The target in this talk was an ADP-ribose pyrophosphatase from Chloroflexota, an enzyme that splits ADP-ribose; the chain we worked with may be only one domain of it.

Target sequence: MSTDNTESQLDRQLLYEGKIIKVFKDTVLLSDNKRTTREIVEHASVVCVMALDEDGYIHMVKQYRYAISSELMEIPAGGIEQGESPEEAAVRELQEEIGKSPGQLIQLGGFWLTPGWSDEYMYAYLATDLTDSKLPADDDENIQVIKVPLGEILREINSGLINDAKTIATVLLGNNYLNRV

The binder was a minibinder of 68 residues, built mostly from helices.

Starting design: GPRVINLTEEELERILGERGRLTIREARYLFRNDLELYRRYIAWARENESPEFYRIILRLVEEAERRR

Nothing in this talk was made or tested in a laboratory: structures and binding effects alike are computed predictions.

In the starting model, the binder met the target along two stretches. The first was a loop running into helix 2. There the side chain of the binder's R21 hydrogen-bonded to the backbone of the target's D55, T23 lay against the target's E54, and I24 touched E54 too, pairing with it backbone to backbone. R25 also reached E54 through its backbone.

The second stretch was helix 4. Its E52 rested on the target's L150 and G151, F53 on D55 and G56, I56 on L52 and L178, and L60 on L178. Two arginines, R55 and R59, held the backbone of N179 and Y177 near the end of the target chain. R59 also sat close to the target's R180, a like charge. Each candidate changed the running best in one or more places.

## Candidate 1: position 60

The edit was L to Y at position 60, on helix 4. Model output: severely impaired binding to the target. In the running best, L60 lay against the target's L178. With tyrosine there, the model no longer settled on a docked arrangement it could trust, so there were no new contacts to read. A likely reason is size: tyrosine is bulkier than leucine and carries a polar hydroxyl. The starting design stayed the running best.

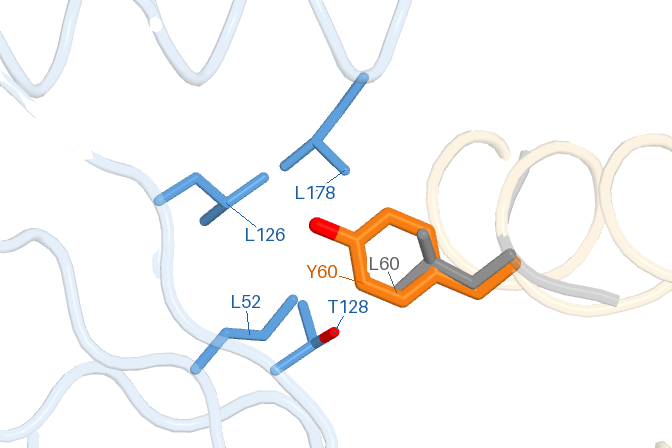
L to Y at position 60, laid onto the earlier design's pose, with the old side chain gray, the new one orange and the target's L52, L126, T128 and L178 blue. Here and below, any dashes link polar atoms that lie close in one sampled model; the text goes by what most predictions agree on, which may be fewer bonds.

## Candidate 2: positions 23, 52 and 53

This candidate combined T to D at position 23, E to R at position 52 and F to L at position 53. The predicted effect was that binding got much weaker. Before, T23 touched the target's E54, E52 lay on L150 and G151, and F53 covered D55 and G56. Afterwards no reliable placement remained. One plausible contributor is the new aspartate, which would put a negative charge beside the acidic E54, but the three edits came together and none can be singled out. The running best was unchanged.

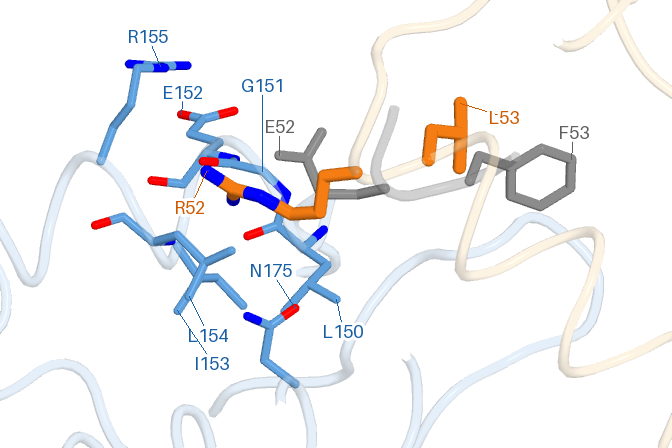
E to R at position 52 and F to L at position 53, laid onto the earlier design's pose, with the target's L150, G151, E152, I153, L154, R155 and N175.

## Candidate 3: positions 21, 24 and 63

Here the edits were R to L at position 21, I to D at position 24 and E to L at position 63. Relative to the running best, predicted target engagement was greatly reduced. R21 had bonded to the backbone of the target's D55, I24 had sat on E54, and E63 had only grazed R180. None of this survived in a form the model trusted. Aspartate at 24 would again set like charges together at E54, which may have hurt, though the set can't be untangled. Nothing was carried forward.

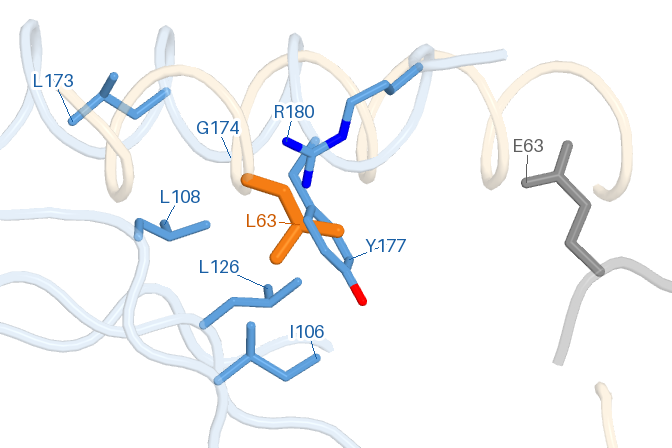
E to L at position 63, laid onto the earlier design's pose, with the target's I106, L108, L126, L173, G174, Y177 and R180.

## Candidate 4: positions 37 and 56

The two edits were L to R at position 37 and I to F at position 56. Model output: strongly impaired binding. L37, on helix 3, had no lasting contact with the target, whereas I56 lay against the target's L52 and L178. Phenylalanine is also greasy but larger, so it may have fitted poorly there. The arginine at 37 could equally be to blame, and the contacts can't decide it. The running best stood.

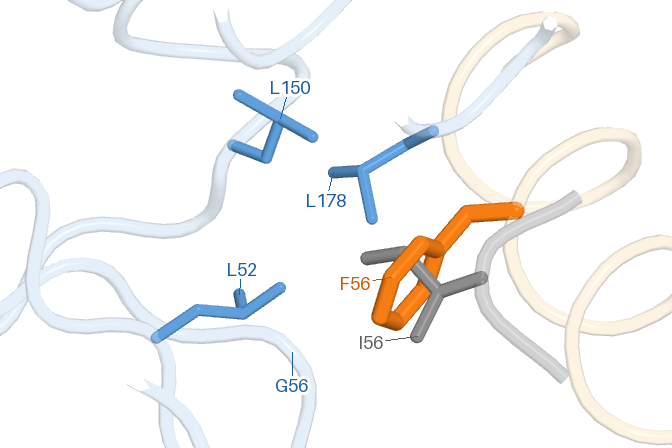
I to F at position 56, with the target's L52, G56, L150 and L178.

## Candidate 5: positions 24 and 53

This one paired I to L at position 24 with F to H at position 53. The model predicted much weaker binding. I24 had touched the target's E54, and F53 had covered D55 and G56; neither replacement could be placed with confidence. Isoleucine to leucine is a small change in character, while histidine is smaller and more polar than phenylalanine, so suspicion leans toward 53 without proof. The running best was kept.

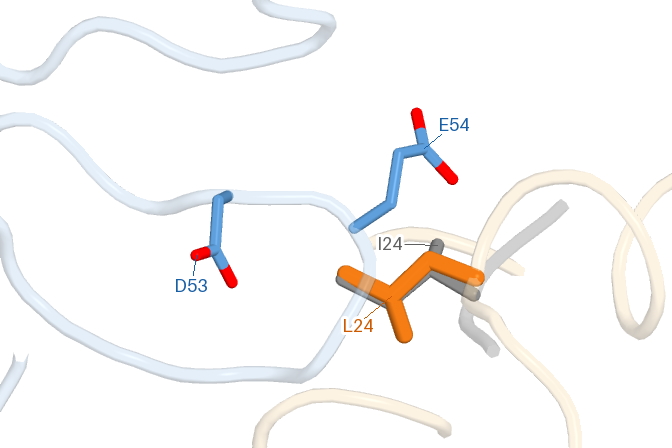
I to L at position 24, with the target's D53 and E54.

## Candidate 6: positions 25, 55 and 59

Three edits came together: R to K at position 25, R to M at position 55 and R to K at position 59. Predicted engagement was comparable to the running best. K25 kept its backbone bond to the target's E54 and now lay against it as well. M55 gave up the side-chain bond to the backbone of N179 but rested on that same residue. K59 still held the backbone of Y177 and added that of R180. Keeping the positive charge at 25 and 59 probably helped preserve the interface. With no gain, these edits were not carried forward.

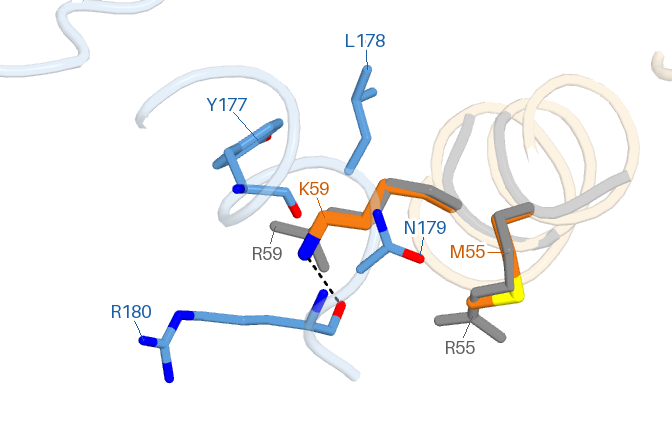
R to K at position 59 and R to M at position 55, with the target's Y177, L178, N179 and R180.

## Candidate 7: position 63

A single edit, E to Y at position 63, near the end of helix 4. Model output: improved binding to the target. E63 had made only glancing contact with the target's R180; Y63 lay against V181. A large aromatic ring offers more surface to a greasy valine than glutamate does, which probably accounts for the gain. This candidate became the running best, and Y63 was carried forward.

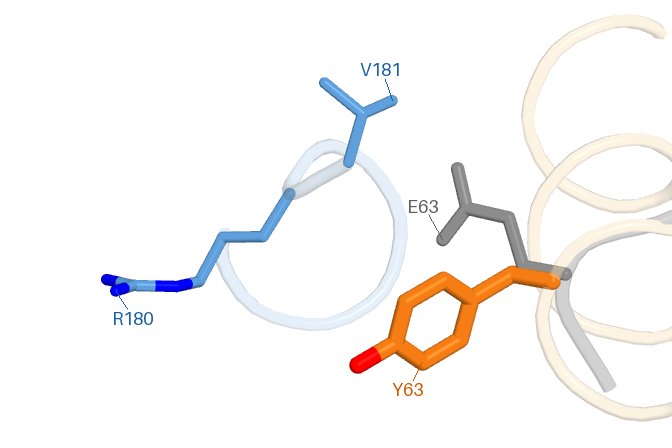
E to Y at position 63, with the target's R180 and V181.

## Candidate 8: positions 24, 59 and 60

The edits were I to P at position 24, R to F at position 59 and L to K at position 60. The predicted effect was far weaker binding. In the running best, I24 bonded to the target's E54 through its backbone, R59 held the backbone of Y177 and R180, and L60 lay on L178. With the edits, the model gave no docking it could stand behind. Proline lacks the backbone hydrogen that most residues can offer for bonding, a plausible problem at 24, but the other two edits may matter as much. The running best stayed put.

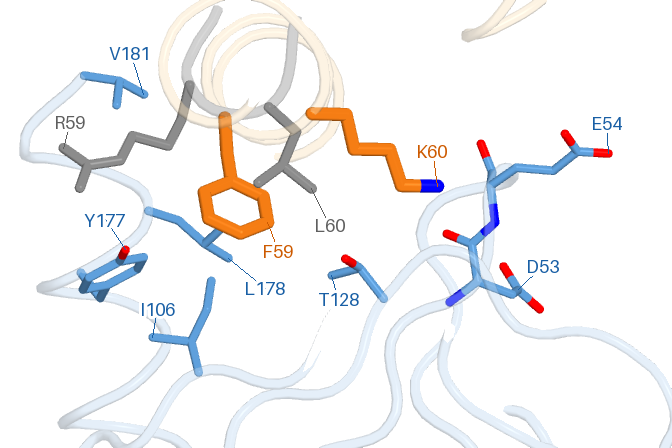
R to F at position 59 and L to K at position 60, with the target's D53, E54, I106, T128, Y177, L178 and V181.

## Candidate 9: positions 28 and 52

This candidate carried R to P at position 28 and E to Q at position 52. Predicted engagement fell sharply relative to the running best. R28, on helix 2, had formed a salt bridge with the target's D129, and E52 had lain on L150 and G151. Proline has no charge to answer D129, which may explain part of the loss; the share due to glutamine is unknown. Neither edit was kept.

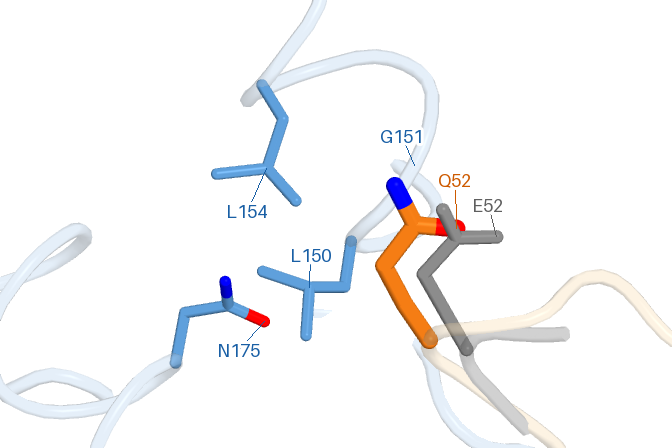
E to Q at position 52, laid onto the earlier design's pose, with the target's L150, G151, L154 and N175.

## Candidate 10: position 21

One edit: R to H at position 21, in the loop before helix 2. Model output: essentially unaltered binding. R21 had bonded to the backbone of the target's D55; H21 still bonded to D55 and also rested against it. Both side chains can hydrogen-bond, which probably explains the even result. The running best kept its arginine.

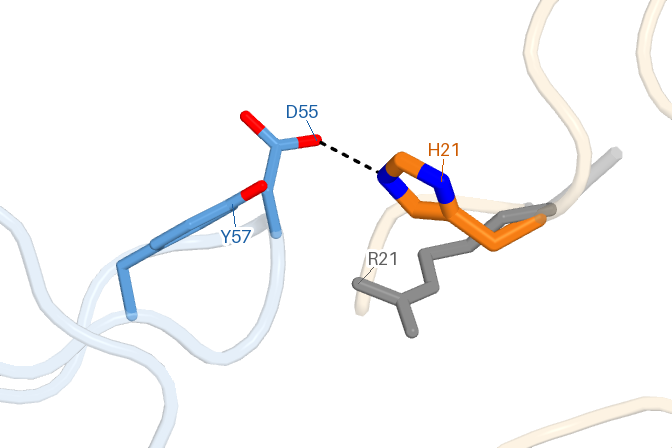
R to H at position 21, with the target's D55 and Y57.

## Candidate 11: positions 52 and 53

The edits were E to Y at position 52 and F to H at position 53. Much weaker binding was predicted. Their predecessors had covered neighbouring patches, E52 on the target's L150 and G151, F53 on D55 and G56, and the model could no longer dock the binder convincingly. Histidine's smaller, more polar ring may again have covered its patch poorly, though tyrosine at 52 could share the blame. The running best remained.

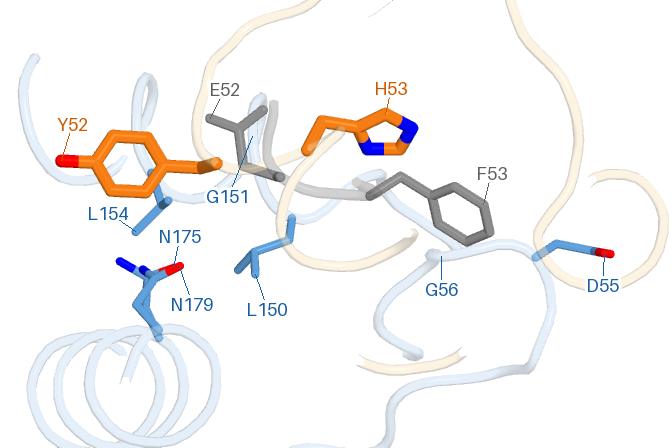
E to Y at position 52 and F to H at position 53, with the target's D55, G56, L150, G151, L154, N175 and N179.

## Candidate 12: positions 21 and 49

R to H at position 21 returned, this time with E to L at position 49. Predicted engagement improved relative to the running best. H21 made the same contacts with the target's D55 as before. Since that edit alone had changed little, the gain seems to depend on L49, alone or in partnership. Yet position 49 had no lasting target contact before or after, so the interface doesn't explain it. Both edits joined Y63 in the new running best.

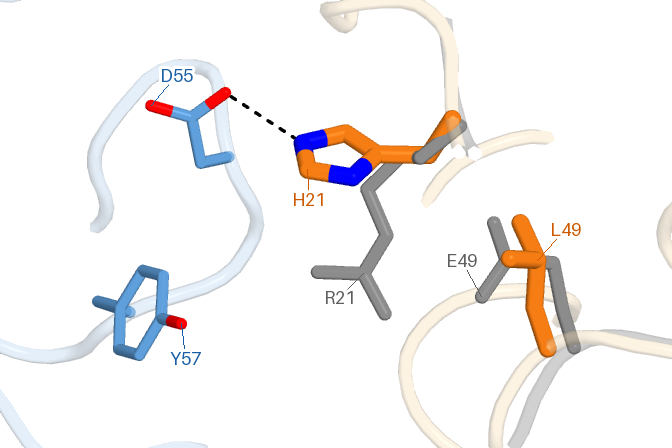
R to H at position 21 and E to L at position 49, with the target's D55 and Y57.

## Candidate 13: positions 8, 12 and 64

The edits were T to D at position 8, L to Y at position 12 and A to E at position 64. Model output: improved binding. Positions 8 and 12 had no steady contact with the target before or after, and E64 just brushed Y177. Elsewhere, R59 gained contact with the target's R180 while I56 lost its contact with L178. These small shifts don't clearly account for the gain, and no single edit can claim it. All three were carried forward in a new running best.

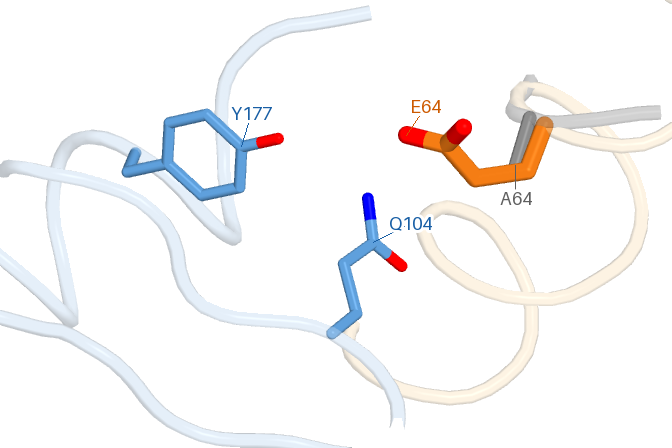
A to E at position 64, with the target's Q104 and Y177.

## Candidate 14: position 53

A lone edit, F to Q at position 53. The modelled effect was much weaker binding. F53 had covered the target's D55 and G56, and with glutamine the model lost its confident placement. Glutamine is polar and has no aromatic ring, so it probably couldn't replace that cover. Here the loss belonged to position 53 alone. The running best was unchanged.

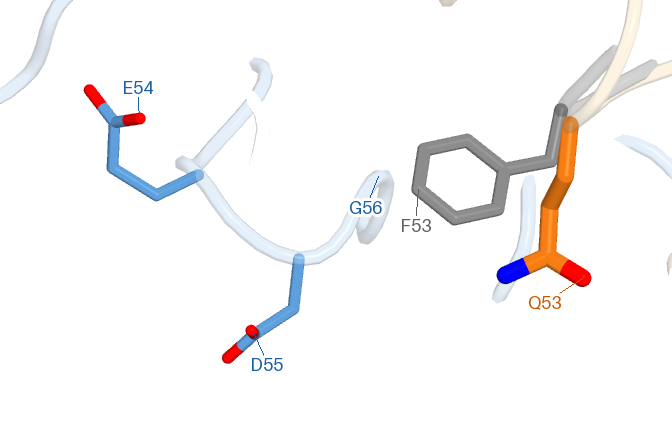
F to Q at position 53, with the target's E54, D55 and G56.

## Candidate 15: positions 24, 28 and 60

The edits were I to F at position 24, R to D at position 28 and L to A at position 60. Predicted engagement dropped heavily relative to the running best. I24 had held the target's E54, R28 had paired with D129, and L60 had touched T128 and L178. Aspartate at 28 would face D129 with a like charge, a likely source of trouble, but the edits weren't separated. The running best survived.

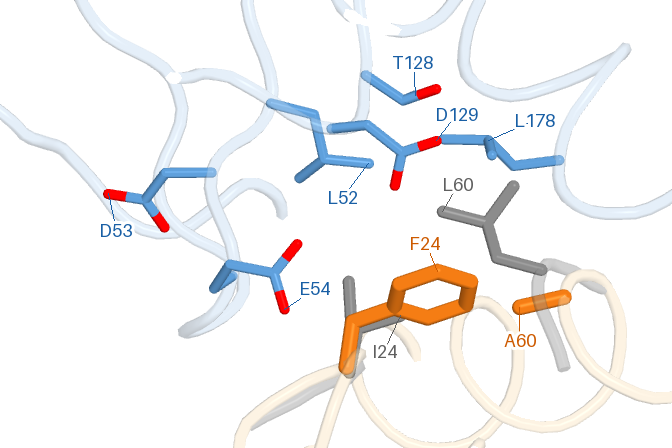
I to F at position 24 and L to A at position 60, laid onto the earlier design's pose, with the target's L52, D53, E54, T128, D129 and L178.

## The design we ended with

The overall best was therefore candidate 13, which carried D8, Y12, H21, L49, Y63 and E64. It was predicted to bind far better than the starting design, with a confidently modelled interface.

Final design: GPRVINLDEEEYERILGERGHLTIREARYLFRNDLELYRRYIAWARENLSPEFYRIILRLVEYEERRR

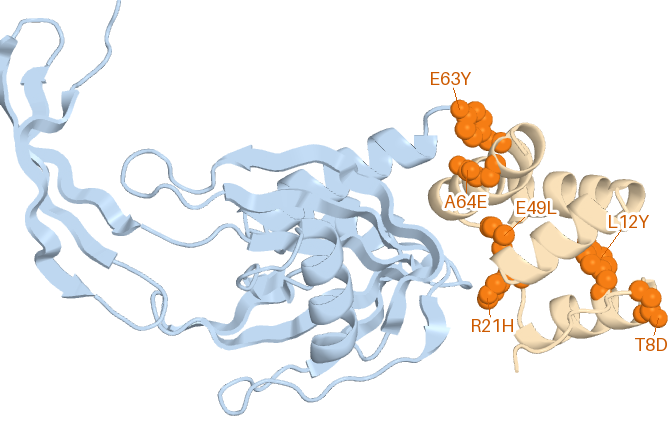
The whole final complex, with the target pale blue, the binder pale orange and the side chains that differ from the start shown as orange spheres.

## What this target wants from a binder

The predictions favored a largely greasy face on helix 4. Position 53 wanted phenylalanine over D55 and G56: glutamine failed there alone, and leucine and histidine failed in company. Position 60 wanted leucine beside L178: tyrosine failed alone, while lysine and alanine failed only in mixed sets. Isoleucine at 56 looked worth keeping, on thinner evidence. At 63, tyrosine against V181 was the clearest single gain.

Around the acidic residues E54, D55 and D129, the predictions favored side chains that are positive or can hydrogen-bond. Arginine or histidine served at 21, arginine or lysine at 25, and arginine at 28 paired with D129. New acids at 23, 24 or 28 appeared only in losing sets, so they are best avoided, with that doubt attached. Isoleucine at 24 was never bettered, though its replacements were never tested alone. The same holds for glutamate at 52.

Near the end of the target chain, position 59 tolerated arginine or lysine, both able to hold the target's backbone, and 55 accepted methionine in the same set. Finally, some predicted gains came with edits that scarcely touched the target, at 49 and among 8, 12 and 64. The contacts leave those unexplained, so they are observations rather than rules.